The target was a protein named Repressor.

Target sequence: MNKNKLLGTIKLKGLTVKAVLKRVNDDGINLTSSTFYKGLRDERPFKTNEIKALAKVIPLTRSETMDIFFTTEES

Starting minibinder sequence: EEIARKAEMRKLLGQVRRAAAAVKKHKGSEAKLYYFIKKLFQLLLLAKSDEEIDKIQAIAEKLVDPEHLDEVKNLADIAKSSRKN

Computed backbone of the complex, before any changes:
């Protein structure tokens, strides 16, 4: 996934990671700070329910969602 | 232009079908599942309406085991909601 694009988009929207995660959890998706940063480091792929919640609350376009979460090459 | 979109959709649908078969053949493979999710989302991005998304979702749901139905639904939901942003 593209860490810099995700964090950059959050910042452009005037949000913090903390605020984004609060919105995600308020929507009923359990996404902790620890799990979120593991996802940014590619240690744990984001689940599709997490991607859906993030795309809703930031918000992200379809193109941004693709470019952020699905452009990482597999080795 | 519409002809080109439909041709690309047919190509991606073929890739989705083969990716789904690989997921079924190699149960538990995270790499095969990720590739399927990626190809399905690429196909969903070409859809121009919720009706086209629903048709793609119905096809994909028939291709996967029940344990992956939530993944297909979530991708379709992303494609619908994100179209307006």
């Amino acid at each position: 996934m593209n860490k810099n694009k995700l964090l950059g988009t959050i910042k452009l929207k005037g949000l913090t990671v903390k605020a984004v995660l609060k919105r995600v959890n308020d929507d009923g998706i359990n996404l902790t700070s620890s799990t979120f940063y593991k996802g940014l480091r590619d240690e744990r792929p984001f689940k599709t329910n997490e991607i859906k919640a993030l795309a809703k609350v930031i918000p992200l376009t379809r193109s941004e969602t693709m470019d952020i979460f699905f452009t990482t090459e597999e080795s | 232009e519409e002809i080109a979109r439909k041709a690309e959709m047919r190509k991606l649908l073929g890739q989705v079908r083969r990716a789904a078969a690989a997921v079924k053949k190699h149960k538990g493979s995270e790499a095969k599942l990720y590739y399927f999710i990626k190809k399905l989302f690429q196909l969903l991005l070409l859809a121009k309406s919720d009706e086209e998304i629903d048709k793609i979702q119905a096809i994909a749901e028939k291709l996967v085991d029940p344990e992956h139905l939530d993944e297909v639904k979530n991708l379709a939901d992303i494609a619908k909601s994100s179209r307006k942003n």

All structures and outcomes below were predicted by computation, and none was tested experimentally.

## Round 1: Leu45→Ala

Leu45, in the binder's second helix, lay against target Arg62 and Met66 and was shortened to alanine. The variant was predicted to bind about as well as the starting design, which remained the reference. Ala45 lost both packing contacts, but its backbone hydrogen-bonded to Arg62, and this or small shifts elsewhere may have compensated.

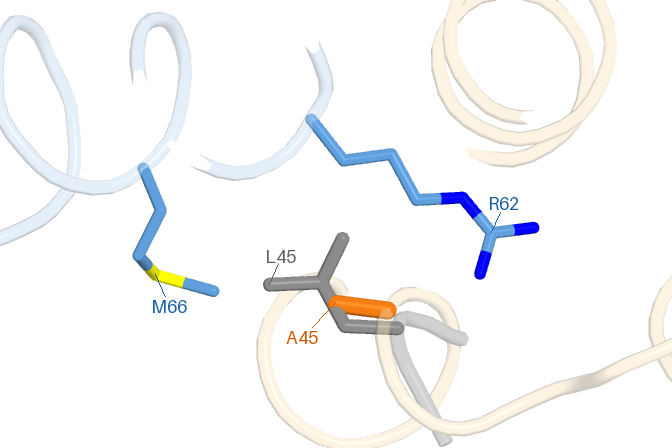
Leu45→Ala beside target Arg62 and Met66, with the old side chain gray, the new one orange and target residues blue. Dashes in these pictures mark polar contacts in a single prediction; the discussion ignores those that don't recur across predictions.

## Round 2: Glu71→Asp

Glu71, in the binder's fourth helix, touched and hydrogen-bonded to target Thr48. Calculations indicated that replacing it with aspartate favored complex formation, and this variant became the reference. Asp71 made the same contacts, so they did not explain the gain; a shorter side chain may have sacrificed less freedom in forming the bond.

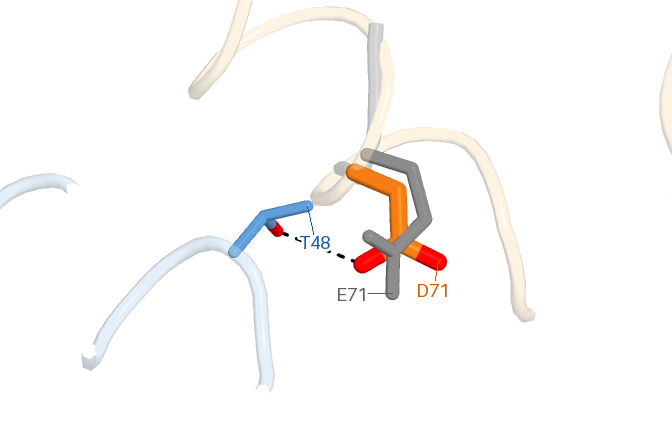
Glu71→Asp beside target Thr48.

## Round 3: Lys38→Phe and Asn74→Glu

Binder Lys38, which rested on target Phe70, became phenylalanine. Binder Asn74, which hydrogen-bonded to target Thr48 and Lys52 and touched Asn49, became glutamate. Predicted binding suffered greatly, and both mutations were dropped. The binder could not be placed reliably on the target, and neither mutation could be singled out as the cause.

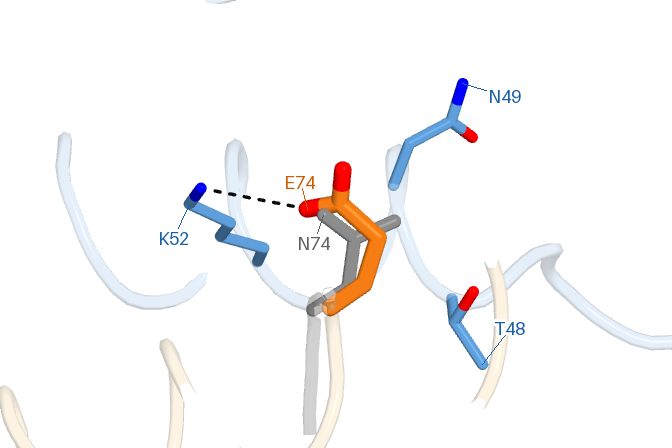
Asn74→Glu with target Thr48, Asn49 and Lys52.

## Round 4: Leu75→Tyr

Leu75, in the fourth helix, sat against target Thr48. Modelling suggested that tyrosine here would make the binder far less potent at binding, so leucine stayed. No trustworthy arrangement of the complex emerged. The space may have been too tight for a large ring with a polar tip.

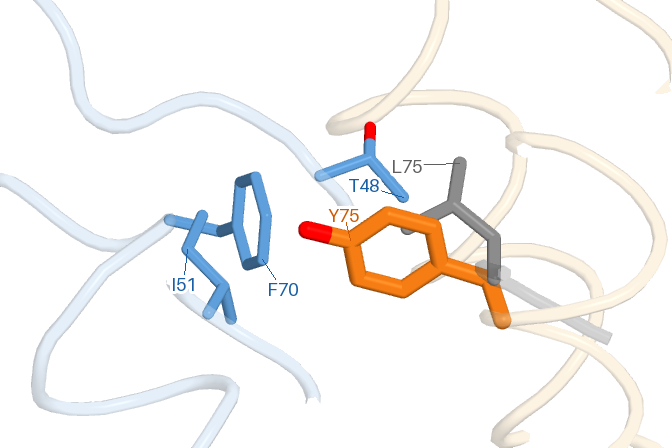
Leu75→Tyr with target Thr48, Ile51 and Phe70.

## Round 5: Phe41→Ser

Phe41, in the second helix, covered target Thr65, Met66 and Phe70. Its mutation to serine was expected to lower affinity sharply and was discarded. Ser41 still reached Met66 and Phe70 but lost Thr65, and binder Tyr34 and Gln42 also lost packing. New hydrogen bonds from the binder's backbone to target Arg62 apparently could not replace the nonpolar surface the ring had buried.

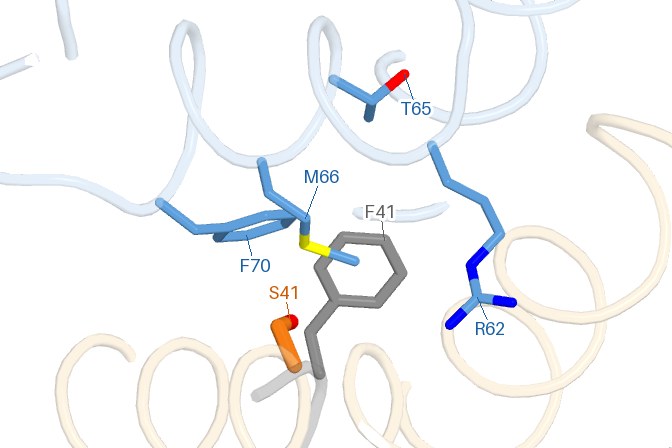
Phe41→Ser with target Arg62, Thr65, Met66 and Phe70.

## Round 6: Leu75→Thr and Ile78→Gln

Binder Leu75, against target Thr48, became threonine, while binder Ile78, against target Ile51 and Lys52, became glutamine. The variant was predicted to bind far more weakly than the reference and was set aside. Its position on the target was uncertain. Making this helix face more polar probably disrupted hydrophobic packing, though each mutation's share was unknown.

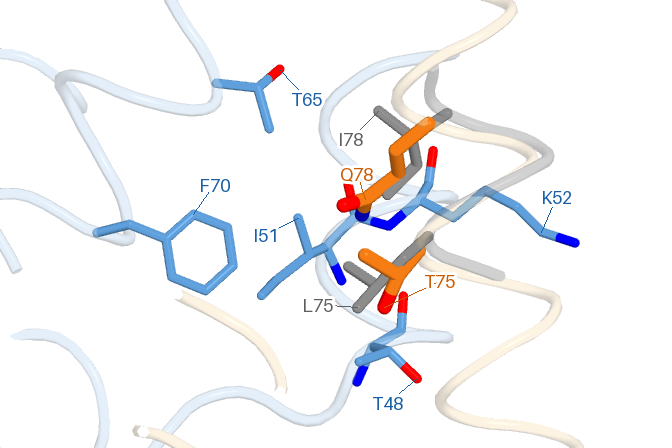
Ile78→Gln and Leu75→Thr, laid onto the earlier design's pose, with target Thr48, Ile51, Lys52, Thr65 and Phe70.

## Round 7: Asp71→Asn

Binder Asp71, hydrogen-bonded to target Thr48, was exchanged for its uncharged counterpart, asparagine. Calculations indicated that this was roughly neutral toward complex formation, and aspartate was retained. Asn71 kept both the bond and the packing, suggesting that the negative charge was dispensable.

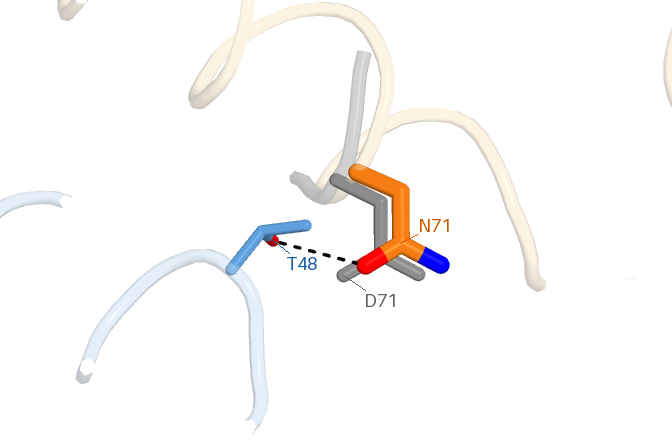
Asp71→Asn beside target Thr48.

## Round 8: Ala47→Tyr

Ala47, in a binder loop, only grazed target Arg62. With tyrosine in its place, predicted binding was essentially unaffected, and the reference stood. Tyr47 hydrogen-bonded to Arg62 through its backbone, while binder Arg83 lost contact with that residue. The ring itself seemed to find no partner.

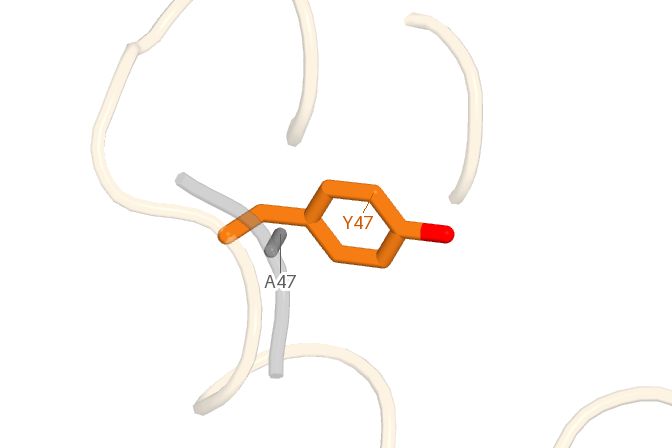
Ala47→Tyr, with no target residue near enough to be drawn.

## Round 9: Asn74→Val

Binder Asn74 bridged target Thr48 and Lys52 with hydrogen bonds and touched Asn49. Modelling suggested that valine would render the binder less potent at binding, and it was not adopted. Val74 still touched Thr48 and Lys52, but the bonds and the Asn49 contact disappeared, and binder Ile78 parted from target Ile51. This polar patch appeared to need a hydrogen-bonding partner.

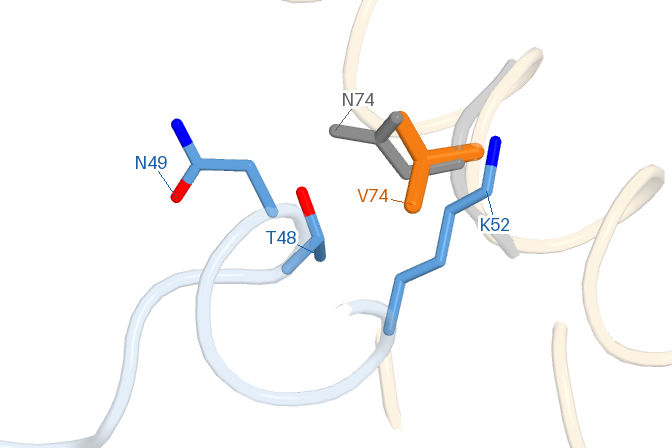
Asn74→Val with target Thr48, Asn49 and Lys52.

## Round 10: Asp71→Leu

Binder Asp71, the partner of target Thr48, was changed to leucine, which branches similarly but is nonpolar. The mutation was expected to lower affinity greatly and was rejected. Leu71 touched Thr48 without bonding to its hydroxyl. Since asparagine had been tolerated, the missing hydrogen bond was a likelier cause than the missing charge.

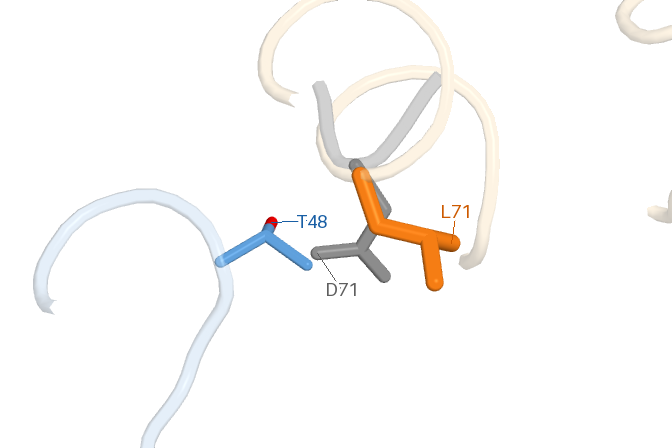
Asp71→Leu beside target Thr48.

## Round 11: Ala47→Tyr and Ile78→Ala

Binder Ala47, at the fringe of target Arg62, again became tyrosine, and binder Ile78, against target Ile51 and Lys52, became alanine. The variant was predicted to bind more weakly, leaving the reference unchanged. Tyr47 repeated its backbone bond to Arg62, while Ala78 lost Ile51 and merely brushed Lys52 and Arg62. Because Ala47→Tyr alone had been neutral, the loss of isoleucine's bulk was probably responsible.

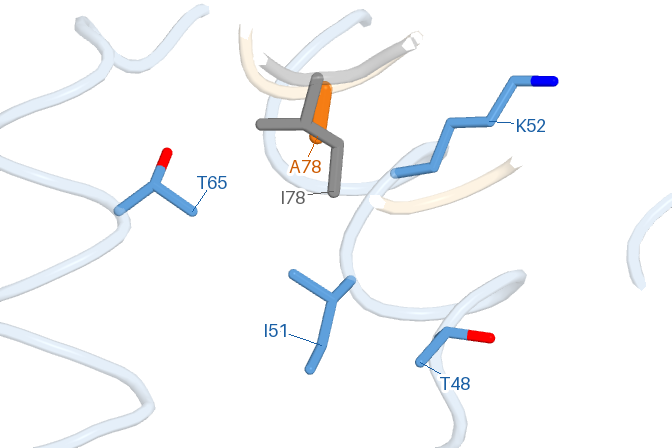
Ile78→Ala with target Thr48, Ile51, Lys52 and Thr65.

## Round 12: Tyr34→Gln and Leu44→Gln

Two residues of the binder's second helix became glutamine. Tyr34 had leaned on target Phe70 and hydrogen-bonded to the backbone of target Phe69, whereas Leu44 had scarcely reached target Arg62. Calculations indicated that the pair favored complex formation, and both were carried forward. Gln34 now lay against target Pro45, and Gln44 remained marginal. These contacts did not readily explain the gain or reveal which mutation supplied it.

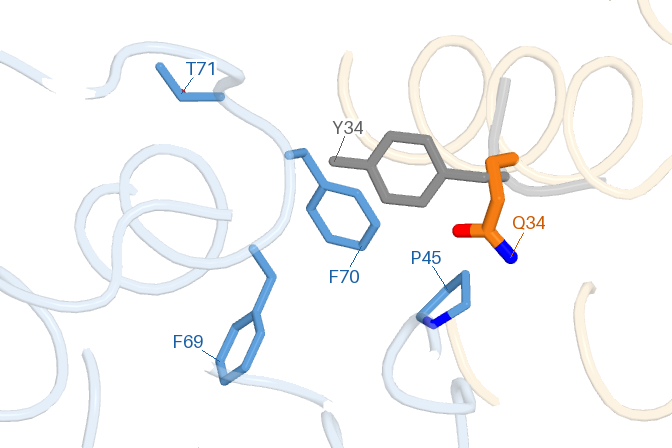
Tyr34→Gln with target Pro45, Phe69, Phe70 and Thr71.

## Round 13: Leu45→Tyr

Binder Leu45, still against target Arg62 and Met66, was enlarged to tyrosine. Predicted binding improved, giving a new reference. Tyr45 kept both contacts, reached target Ser63 and bonded to Arg62 through its backbone. Binder Gln42 and Leu75 also engaged target Phe70, although some other contacts lapsed. Alanine had made such a backbone bond without benefit, so the ring's broader surface was the more plausible advantage.

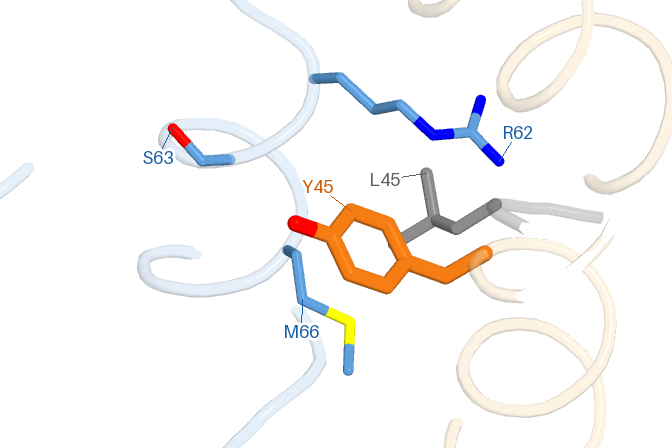
Leu45→Tyr with target Arg62, Ser63 and Met66.

## Round 14: Ile37→Thr and Phe41→Tyr

Binder Ile37, touching target Thr48 and Phe70, became threonine, and binder Phe41, then touching target Met66 and Phe70, became tyrosine. Modelling suggested that the binder would be about equally potent at binding, and neither mutation was kept. Thr37 nearly lost its contacts, while Tyr41 held those of phenylalanine. Set beside the serine result, this suggested that the ring was what mattered at position 41.

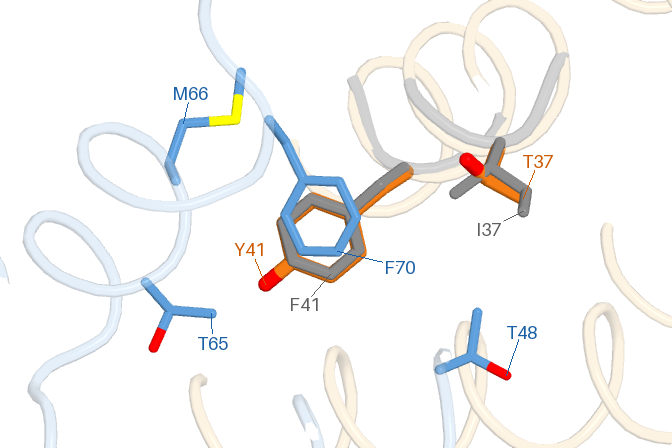
Phe41→Tyr and Ile37→Thr with target Thr48, Thr65, Met66 and Phe70.

## Round 15: Ser81→Ile and Ser82→Thr

Near the end of the fourth helix, Ser81, with no lasting target contact, became isoleucine, and Ser82, which touched and hydrogen-bonded to target Arg62, became threonine. The pair was expected to raise affinity and entered the reference. Ile81 lay along target Lys52 and Lys56. Thr82 met target Thr61, Arg62 and Thr65, bonding to Arg62 backbone to backbone, and binder Asn85 gained a bond to the backbone of target Ala55. Added nonpolar surface probably extended the interface, but the two contributions were not separated.

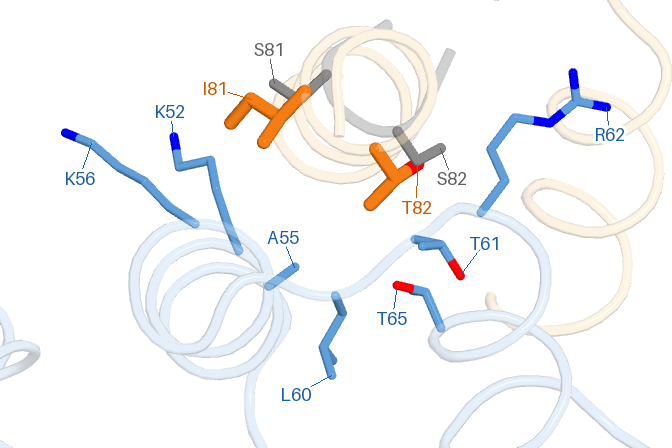
Ser82→Thr and Ser81→Ile with target Lys52, Ala55, Lys56, Leu60, Thr61, Arg62 and Thr65.

## Round 16: Ile37→Lys

Binder Ile37, against target Thr48 and Phe70, was replaced by lysine. The variant and the reference were predicted to bind about equally, so isoleucine remained. Lys37 kept Thr48 but lost Phe70, a contact that seemed to contribute little, in agreement with the threonine variant.

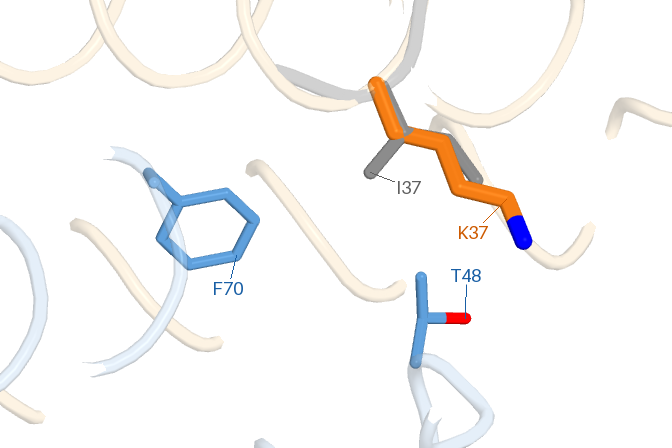
Ile37→Lys with target Thr48 and Phe70.

## Round 17: Thr82→Tyr

Binder Thr82, nestled among target Thr61, Arg62 and Thr65, became tyrosine. Calculations indicated that this disfavored complex formation, and threonine was kept. Tyr82 reached target Leu60 but lost Thr65 and the backbone bond with Arg62, while binder Asn85 lost its bond to target Ala55. The larger ring probably displaced the end of the helix, outweighing contacts gained elsewhere.

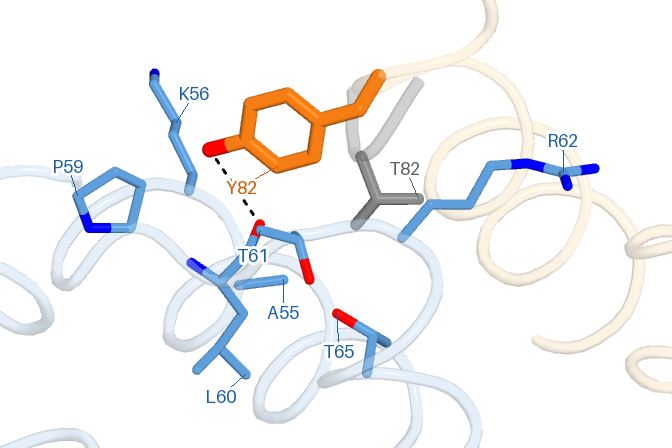
Thr82→Tyr with target Ala55, Lys56, Pro59, Leu60, Thr61, Arg62 and Thr65.

## The final design and the target's preferences

The best design was that of round 15, which carried Tyr34→Gln, Leu44→Gln, Leu45→Tyr, Glu71→Asp, Ser81→Ile and Ser82→Thr. It was predicted to bind far better than the starting design, and its interface was modelled with confidence.

Final sequence: EEIARKAEMRKLLGQVRRAAAAVKKHKGSEAKLQYFIKKLFQLQYLAKSDEEIDKIQAIAEKLVDPEHLDDVKNLADIAKITRKN

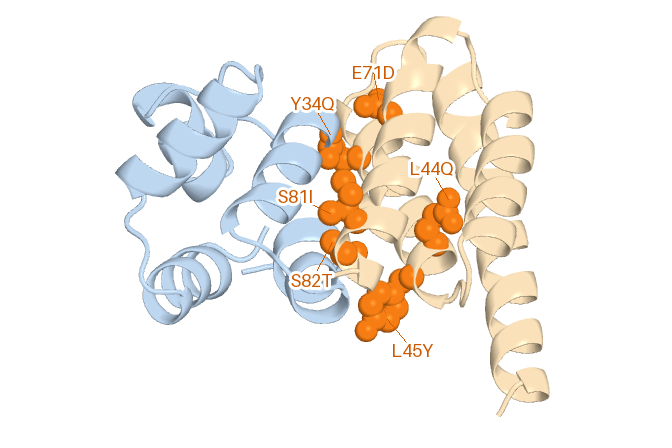
The final complex, with the target pale blue, the binder pale orange and side chains that differ from the start as orange spheres.

The predictions favored a binder that gripped this target with two helices. On the second helix, they favored an aromatic ring at position 41, over target Met66 and Phe70, and tyrosine at 45, against target Arg62 and Met66. Glutamines at binder positions 34 and 44 helped as a pair, while position 37 and loop position 47 tolerated the changes tried.

On the fourth helix, the predictions favored short hydrogen-bonding side chains facing target Thr48: aspartate or asparagine at 71, and asparagine at 74, which also bonded to target Lys52. Further along, they favored aliphatic packing, with binder Leu75 against target Thr48 and Phe70 and binder Ile78 against target Ile51 and Lys52. The binder's Ile81 and Thr82 together extended the interface toward target Lys56 and Thr61.

The changes to avoid, by these predictions, were a small polar residue at binder position 41, nonpolar replacements at 71 or 74, truncation at 78, polar residues at 75 and 78 together, bulky tyrosine at 75 or 82, and phenylalanine at 38 combined with glutamate at 74.